# Designing a minibinder against hydroxymyristoyl-ACP dehydratase

Target, hydroxymyristoyl-ACP dehydratase from Xanthocytophaga: MLINNLYTILQFEHQEKIEVSAQINVSHPIFKGHFPSMPILPGVCMVQLVKELIEEVHPHQTLLTHAGNIKFLSVINPEINDKVKVTIEIRNSDTNTITFTSSISQDQTIVFKFTGQLQNI

Starting binder: DDNVTIEDVKEEAEGFSEEYVEENIKLGNELMAKLTKKRKIKIIKALIKSGKGKAEVSDEEEQ

Backbone model:
């Protein structure tokens, strides 16, 4: 669980889209190993954040059943900029399945894009 | 066994510590347990490469 550990949620809105502002905890131990000379947010942590945010509004444990496009467009150094904005659009959902698109940005620049499908466990 | 191993991603692992690569493999296998091994390998390669630059995986090109 990365929320309230690696990330602190600053603002959470869910009108038609999930729109979240979060702060990266630059003091988190993960940055000791990744990397000793310069903290870089791991790509897997971006994927996991999107999943956890979807699970905030869809309160079931899920697993990815489809990972469509995943794009890491820039590295994130939380010592330079520790703020991220996450936007998630639920494209389709049924009883057990959620199809979504998402992006993470810093200062209006998209750094990560991720399209996929989650299924209830 | 559908889990990705370090042998599956050895070229992408060059230039990274073993701990970094192993953690990406472990977390990737857990997160993507329902995906095919072939798909997990593509994504875990991108997860590893994202630590130093741009990386991407397109939708199933099958396409």
């Amino acid at each position: 669980m990365l929320i309230n550990n690696l990330y602190t949620i600053l603002q959470f809105e869910h009108q038609e889209k999930i729109e979240v502002s979060a702060q990266i905890n630059v003091s988190h131990p993960i940055f000791k190993g990744h990397f000793p000379s310069m903290p870089i947010l791991p790509g897997v942590c971006m994927v996991q954040l999107v999943k956890e945010l979807i699970e905030e509004v869809h309160p079931h444990q899920t697993l990815l059943t489809h990972a469509g496009n995943i794009k890491f467009l820039s590295v994130i150094n939380p010592e330079i900029n520790d703020k991220v904005k996450v936007t998630i659009e639920i494209r389709n959902s049924d009883t057990n399945t959620i199809t979504f698109t998402s992006s993470i940005s810093q200062d209006q620049t998209i750094v990560f894009k991720f399209t996929g499908q989650l299924q209830n466990i | 066994d559908d889990n990705v191993t370090i042998e599956d991603v050895k070229e992408e692992a060059e230039g990274f510590s073993e701990e970094y690569v192993e953690e990406n493999i472990k977390l990737g296998n857990e997160l993507m347990a329902k995906l095919t091994k072939k798909r997990k390998i593509k994504i875990i390669k991108a997860l590893i490469k994202s630590g130093k630059g741009k990386a991407e995986v397109s939708d199933e090109e099958e396409q």

All structures here, and every verdict on whether a change helped or hurt binding, were computed; none was confirmed by measurement.

## Second helix, first strand and third helix

The first candidate carried L to M at position 31, on the binder's second helix. L31 had packed against the target's V47 and K51. The candidate was predicted to bind better, and M31 was carried forward in the parent sequence. The new side chain also reached the target's Q48, and the binder's backbone at 31 now hydrogen-bonded to the backbone of the target's L64. Methionine is long and flexible, which probably suits this mixed surface of valine, glutamine and lysine.

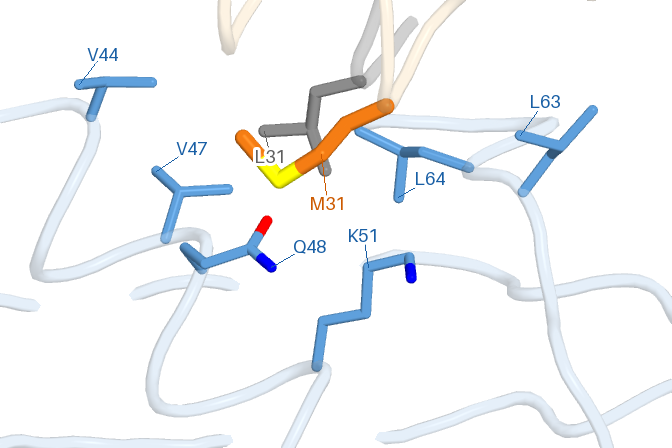
L to M at position 31, near the target's V47, Q48, K51 and L64, with the old side chain in gray, the new one in orange and target residues in blue. These views use one predicted model apiece and draw its polar contacts as dashes; a bond that most other predictions lack is treated as absent in the text.

Next came E to Y at position 56, on the binder's strand. E56 had lain against the target's K71, an acid beside a base. Predicted binding was unchanged, so the parent sequence kept E56. Y56 still packed on K71 and added the target's L73. The tyrosine ring may have made up for the lost charge pairing.

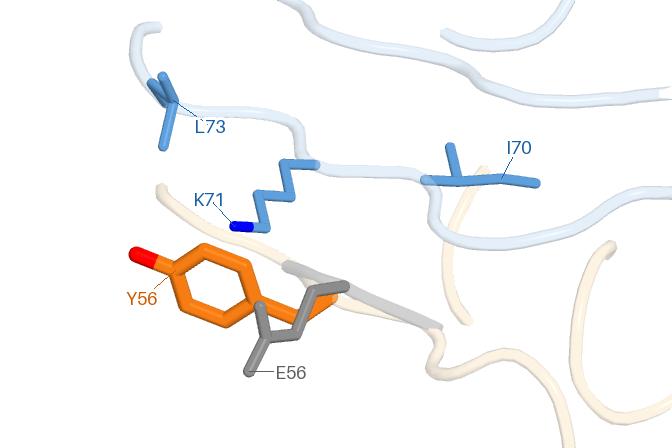
E to Y at position 56, beside the target's K71 and L73.

The third candidate had L to E at position 47, on the binder's third helix, where L47 had packed on the target's V44 and F72. It ranked far lower than the parent sequence, and L47 stayed. The model could not place E47 dependably against the target. A likely reason is that a negative charge is poorly matched to the nonpolar surface of V44 and F72.

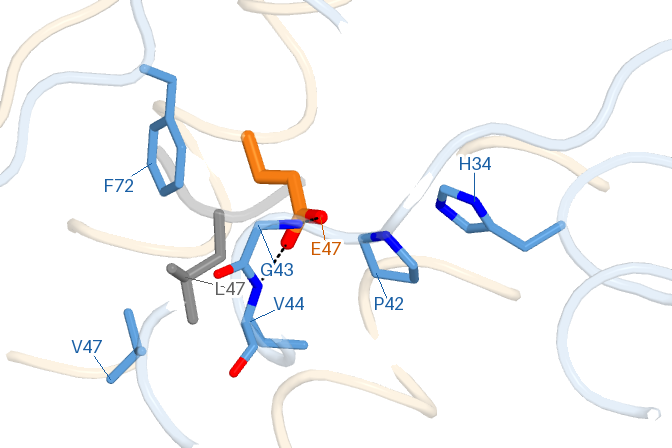
L to E at position 47, near the target's V44 and F72.

## The loop after the second helix, and the edge of the strand

The substitution here was L to M at position 35, in the loop between the binder's second and third helices. L35 had touched only the target's T65. Predicted binding was improved, and M35 joined M31 in the parent sequence. M35 touched the target's L64, T65 and H66, a gain that its longer, more flexible side chain plausibly explains. Elsewhere, binder residues S17, A33 and V57 gained contacts, while R39 lost a hydrogen bond to the backbone of the target's A67.

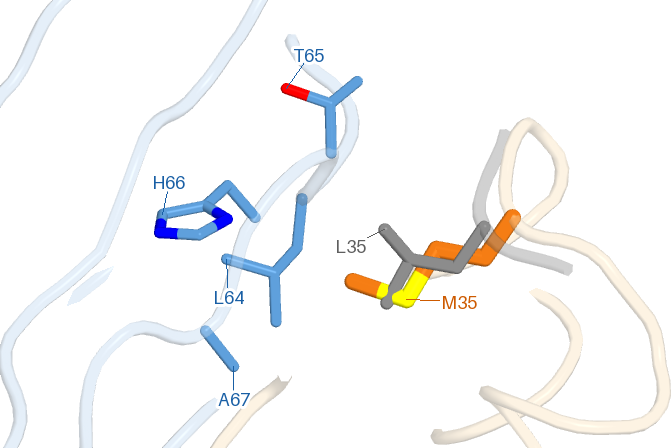
L to M at position 35, near the target's L64, T65 and H66.

Two substitutions were then made together: M to I at position 35, and K to R at position 52 on the third helix. M35 had spanned the target's L64, T65 and H66; K52 had only grazed V75. This candidate was predicted to bind worse, and the parent sequence stood. I35 kept L64 and T65 but lost H66, while R52 still only grazed V75. The shorter isoleucine may be at fault, but the pair was never separated.

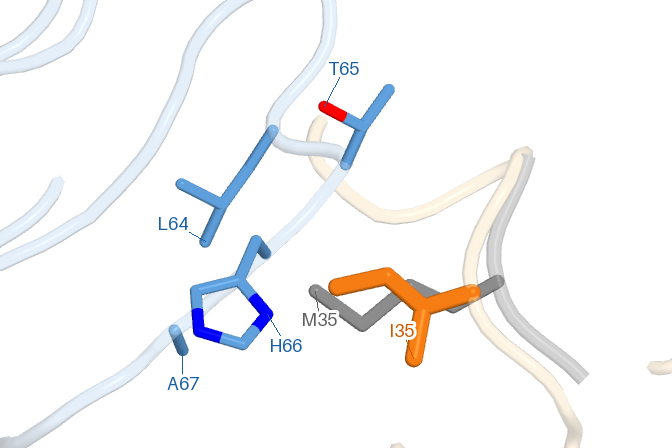
M to I at position 35, near the target's L64, T65 and H66.

At position 53, in the loop leading into the binder's strand, G was changed to D. G53 had made only marginal contact with the target's F72 and V75. Predicted binding was reduced, and G53 was retained. D53 kept a marginal contact with V75 alone. Such slight contacts explain little, though a charge placed beside nonpolar valine is a possible cause.

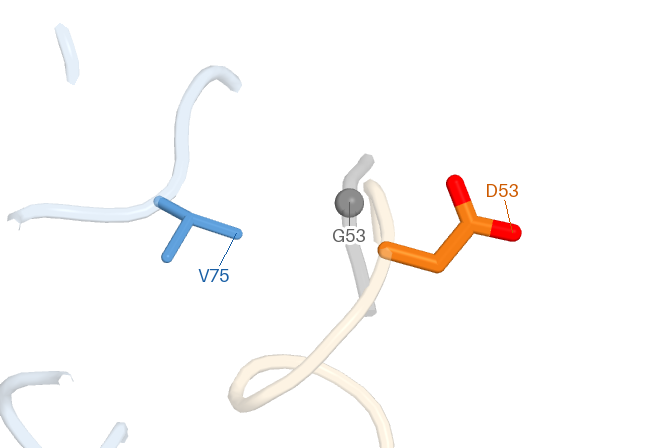
G to D at position 53, near the target's V75.

The following candidate had V to S at position 57, on the binder's strand. V57 had packed on the target's I70 while their backbones hydrogen-bonded to each other. The candidate ranked lower, and V57 remained. The backbone bond survived, but the side-chain packing on I70 did not. Serine is smaller and more polar than valine, so lost nonpolar contact is the likely reason.

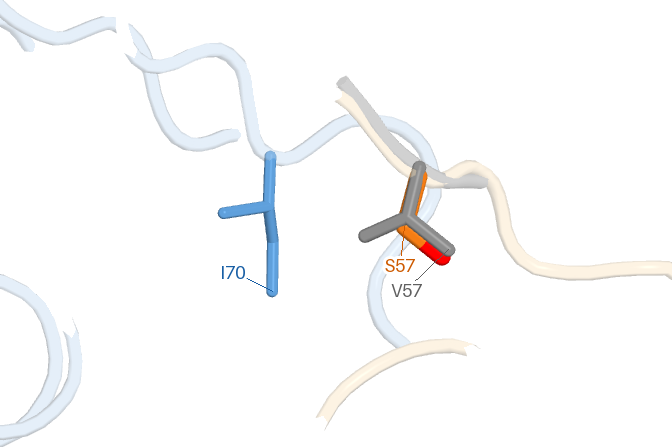
V to S at position 57, beside the target's I70.

## The second helix and its trailing loop

Position 31 was revisited with M to F. M31 had packed on the target's V47, Q48 and K51, with a backbone bond to L64. The candidate was predicted to bind far worse, and M31 stayed. F31 touched V44, V47, K51 and L64 and kept the backbone bond, losing only Q48. Those contacts do not account for so large a drop; the bulk and stiffness of an aromatic ring may be poorly tolerated here.

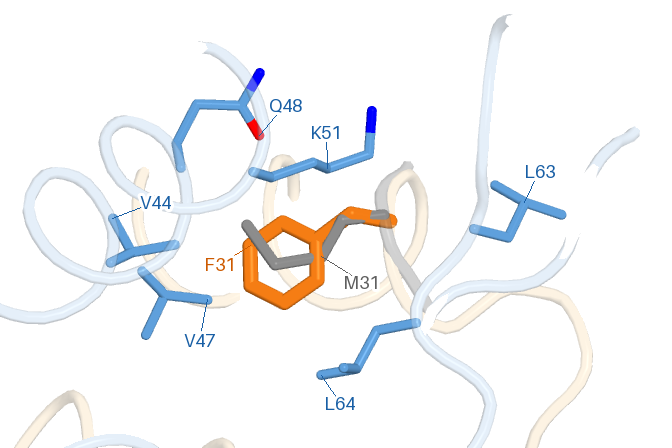
M to F at position 31, near the target's V44, V47, Q48, K51 and L64.

Another paired candidate combined K to N at position 34 with M to V at position 35. In the loop, K34 had packed on the target's L63 and T65 and hydrogen-bonded to Q119, while M35 had covered L64, T65 and H66. Predicted binding was greatly reduced, and neither substitution was kept. N34 only brushed T65 and Q119, and V35 held T65 alone. Both new side chains are shorter, which probably cost contact, but their separate shares are unknown.

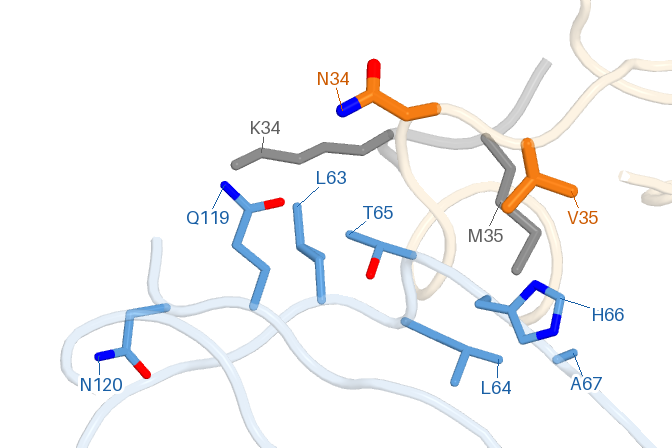
K to N at position 34 and M to V at position 35, near the target's L63, L64, T65, H66 and Q119.

The next pair was E to I at position 23, on the second helix, and K to E at position 54, in the loop before the strand. E23 had packed on the target's I30, and K54 on its L73. This candidate ranked higher, and both substitutions entered the parent sequence. I23 packed on I30 and also on the target's P42; E54 kept its contact with L73. Swapping a charge for a nonpolar side chain beside I30 and P42 is a reasonable explanation, but the effect of E54 was not isolated.

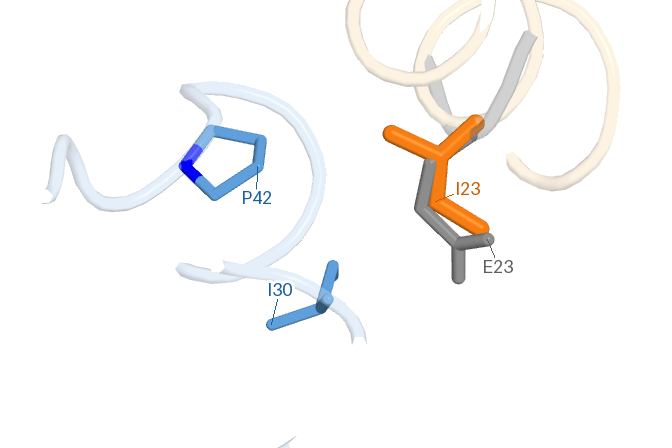
E to I at position 23, near the target's I30 and P42.

M to L at position 35 was then paired with T to S at position 36. M35 had packed on the target's L64, T65 and H66, whereas T36 had no steady target contact. Predicted binding did not change, and the parent sequence was left alone. L35 touched only T65, S36 touched nothing steadily, and the binder's D59 lost its packing on H66. The contacts do not explain why so little was lost.

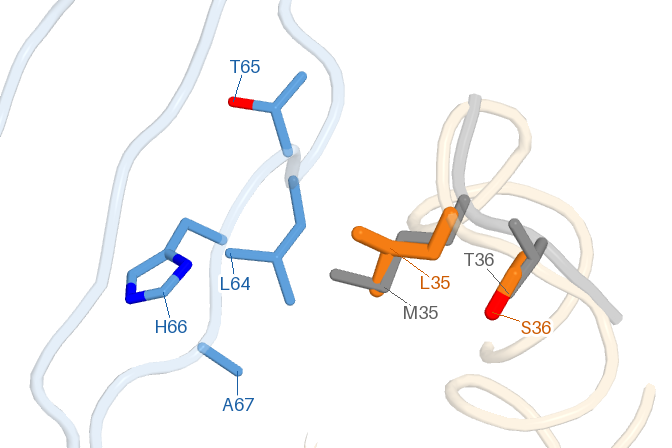
M to L at position 35 and T to S at position 36, near the target's L64, T65 and H66.

Position 33, where the second helix gives way to the loop, was changed from A to P. A33 had packed on the target's L63. The candidate was predicted to bind about as well as its parent sequence, which was retained. P33 held the same contact, though D59 again lost its packing on H66. Proline is still compact and nonpolar, which may be why it was accepted.

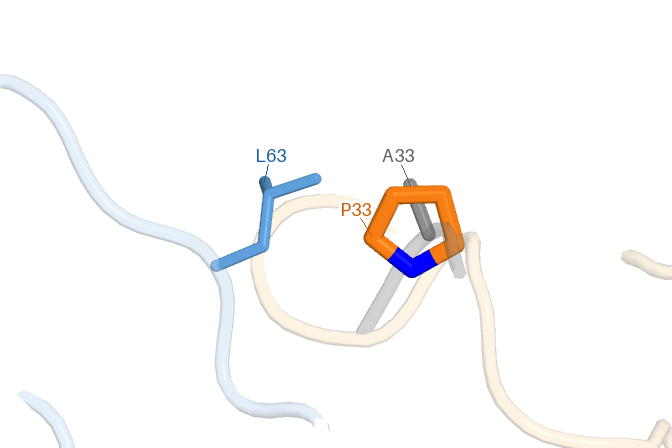
A to P at position 33, beside the target's L63.

The same alanine was next changed from A to D, again starting from its packing on the target's L63. Predicted binding was level with the parent sequence, and A33 stayed. D33 still packed on L63. Aspartate is also fairly small, so size may matter more than polarity at this spot.

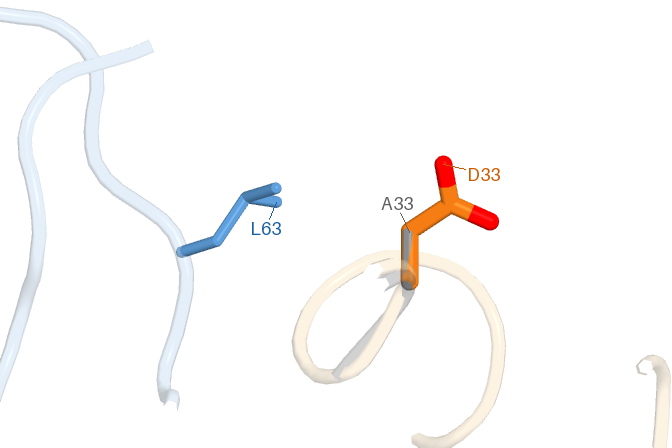
A to D at position 33, beside the target's L63.

## The third helix and the loop that ends the strand

L to T at position 47 returned to the third helix, where L47 packed on the target's V44 and F72. The candidate ranked level with the parent sequence, and L47 was kept. T47 packed on V44, F72 and G43, and its backbone hydrogen-bonded to that of G43. Threonine is uncharged and retains a methyl group, which may be enough for this nonpolar surface.

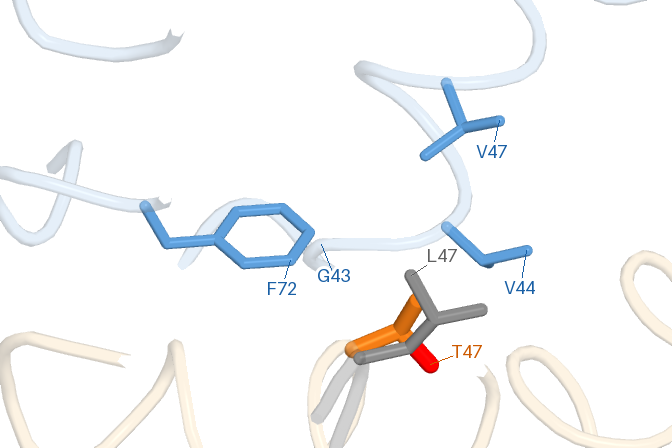
L to T at position 47, near the target's G43, V44 and F72.

R to L at position 39, on the third helix, was combined with D to R at position 59, in the loop after the strand. R39's side chain had hydrogen-bonded to the backbone of the target's A67. D59 had bonded to H66 and to the backbones of A67 and G68, and had packed on all three. The candidate was predicted to bind far worse, and both original residues stayed. The binder settled in a different pose: L39 packed on L64, T65, H66 and A67, but R59 had no steady contact. Losing the polar bonds of both residues probably contributed, though the pair cannot be divided.

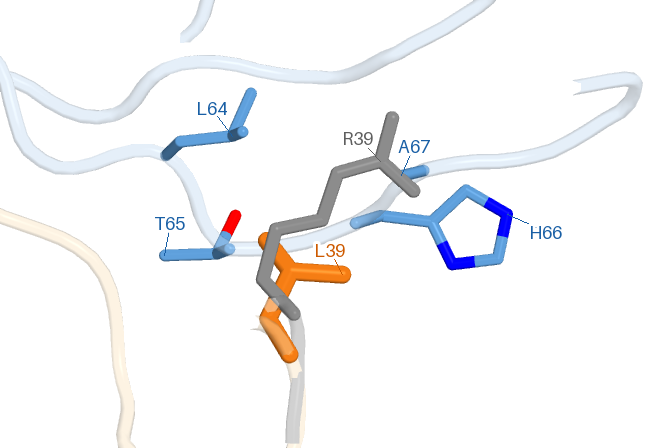
R to L at position 39, near the target's L64, T65, H66 and A67, with the old binder laid onto the new pose.

## The loop contact at L63 and the strand contact at K71

A to M at position 33 put a longer side chain where A33 had packed on the target's L63. Predicted binding was greatly reduced, and A33 remained. M33 made no steady contact. Elsewhere, the binder's I23 lost P42, N24 lost its bond to the backbone of V44, and E56 lost its bond to N69. Methionine is probably too large for this place, since the more compact proline and aspartate were tolerated.

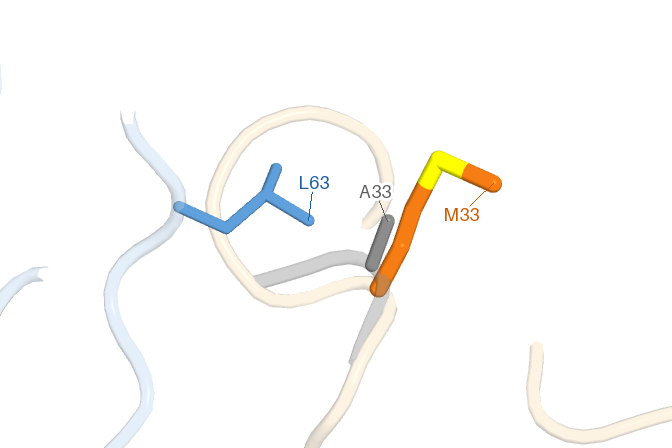
A to M at position 33, near the target's L63.

The last candidate repeated E to Y at position 56, now in the improved parent sequence, where E56 packed on the target's K71 and hydrogen-bonded to N69. Predicted binding was again unchanged, and E56 stayed. Y56 packed on K71 and L73 but gave up the N69 bond, and D59 lost its bond to H66. The added nonpolar contact may have offset the lost polar ones.

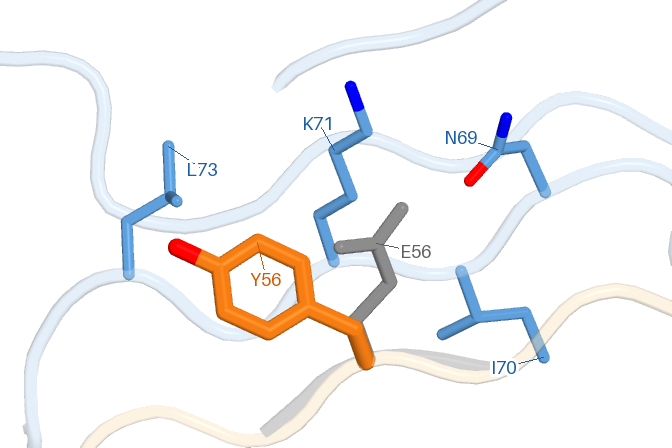
E to Y at position 56, near the target's N69, K71 and L73.

The overall best was therefore the parent sequence carrying I23, M31, M35 and E54, predicted to bind far better than the starting design.

Final binder: DDNVTIEDVKEEAEGFSEEYVEINIKLGNEMMAKMTKKRKIKIIKALIKSGKGEAEVSDEEEQ

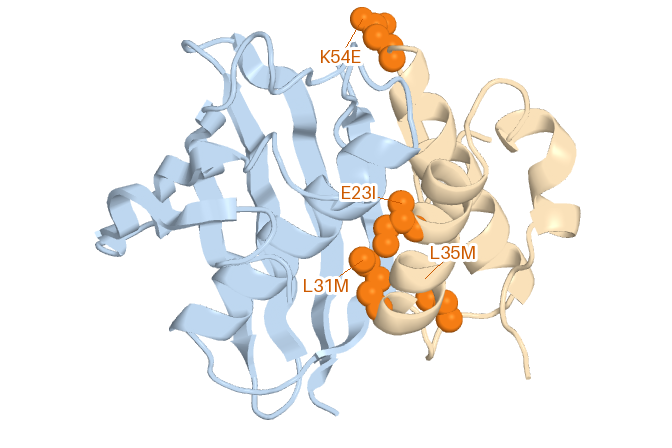
The whole final complex, with the target in pale blue, the binder in pale orange and the side chains that differ from the start as orange spheres.

## What this target wants from a binder

The predictions favor a mostly nonpolar second helix. At position 31, facing the target's V47, Q48 and K51, methionine ranked above leucine and far above phenylalanine, so a flexible, unbranched side chain looks preferable to an aromatic ring. Isoleucine at 23 suits the target's I30 and P42, though it was tested only alongside E54.

In the loop, position 35 favors methionine. Leucine was nearly as good in one context, when paired with S36, while isoleucine and valine appeared only in weaker pairs. K34 is worth keeping for its contacts with L63, T65 and Q119, although its loss was never tested alone. Position 33 should stay compact: alanine, proline and aspartate ranked alike, and methionine much lower.

On the third helix, position 47 faces V44 and F72 and accepts leucine or threonine, but not the charge of glutamate. R39 and D59 supply polar bonds around H66, A67 and G68, and replacing both together was heavily penalized.

Along the strand, V57 should remain nonpolar against I70, and G53 is better left as glycine than made aspartate. Position 56 is permissive, with glutamate and tyrosine equivalent beside K71. Overall, the predictions favor nonpolar side chains of fitting size over the target's nonpolar patches, polar ones at H66 to G68, and no acid at positions 47 or 53.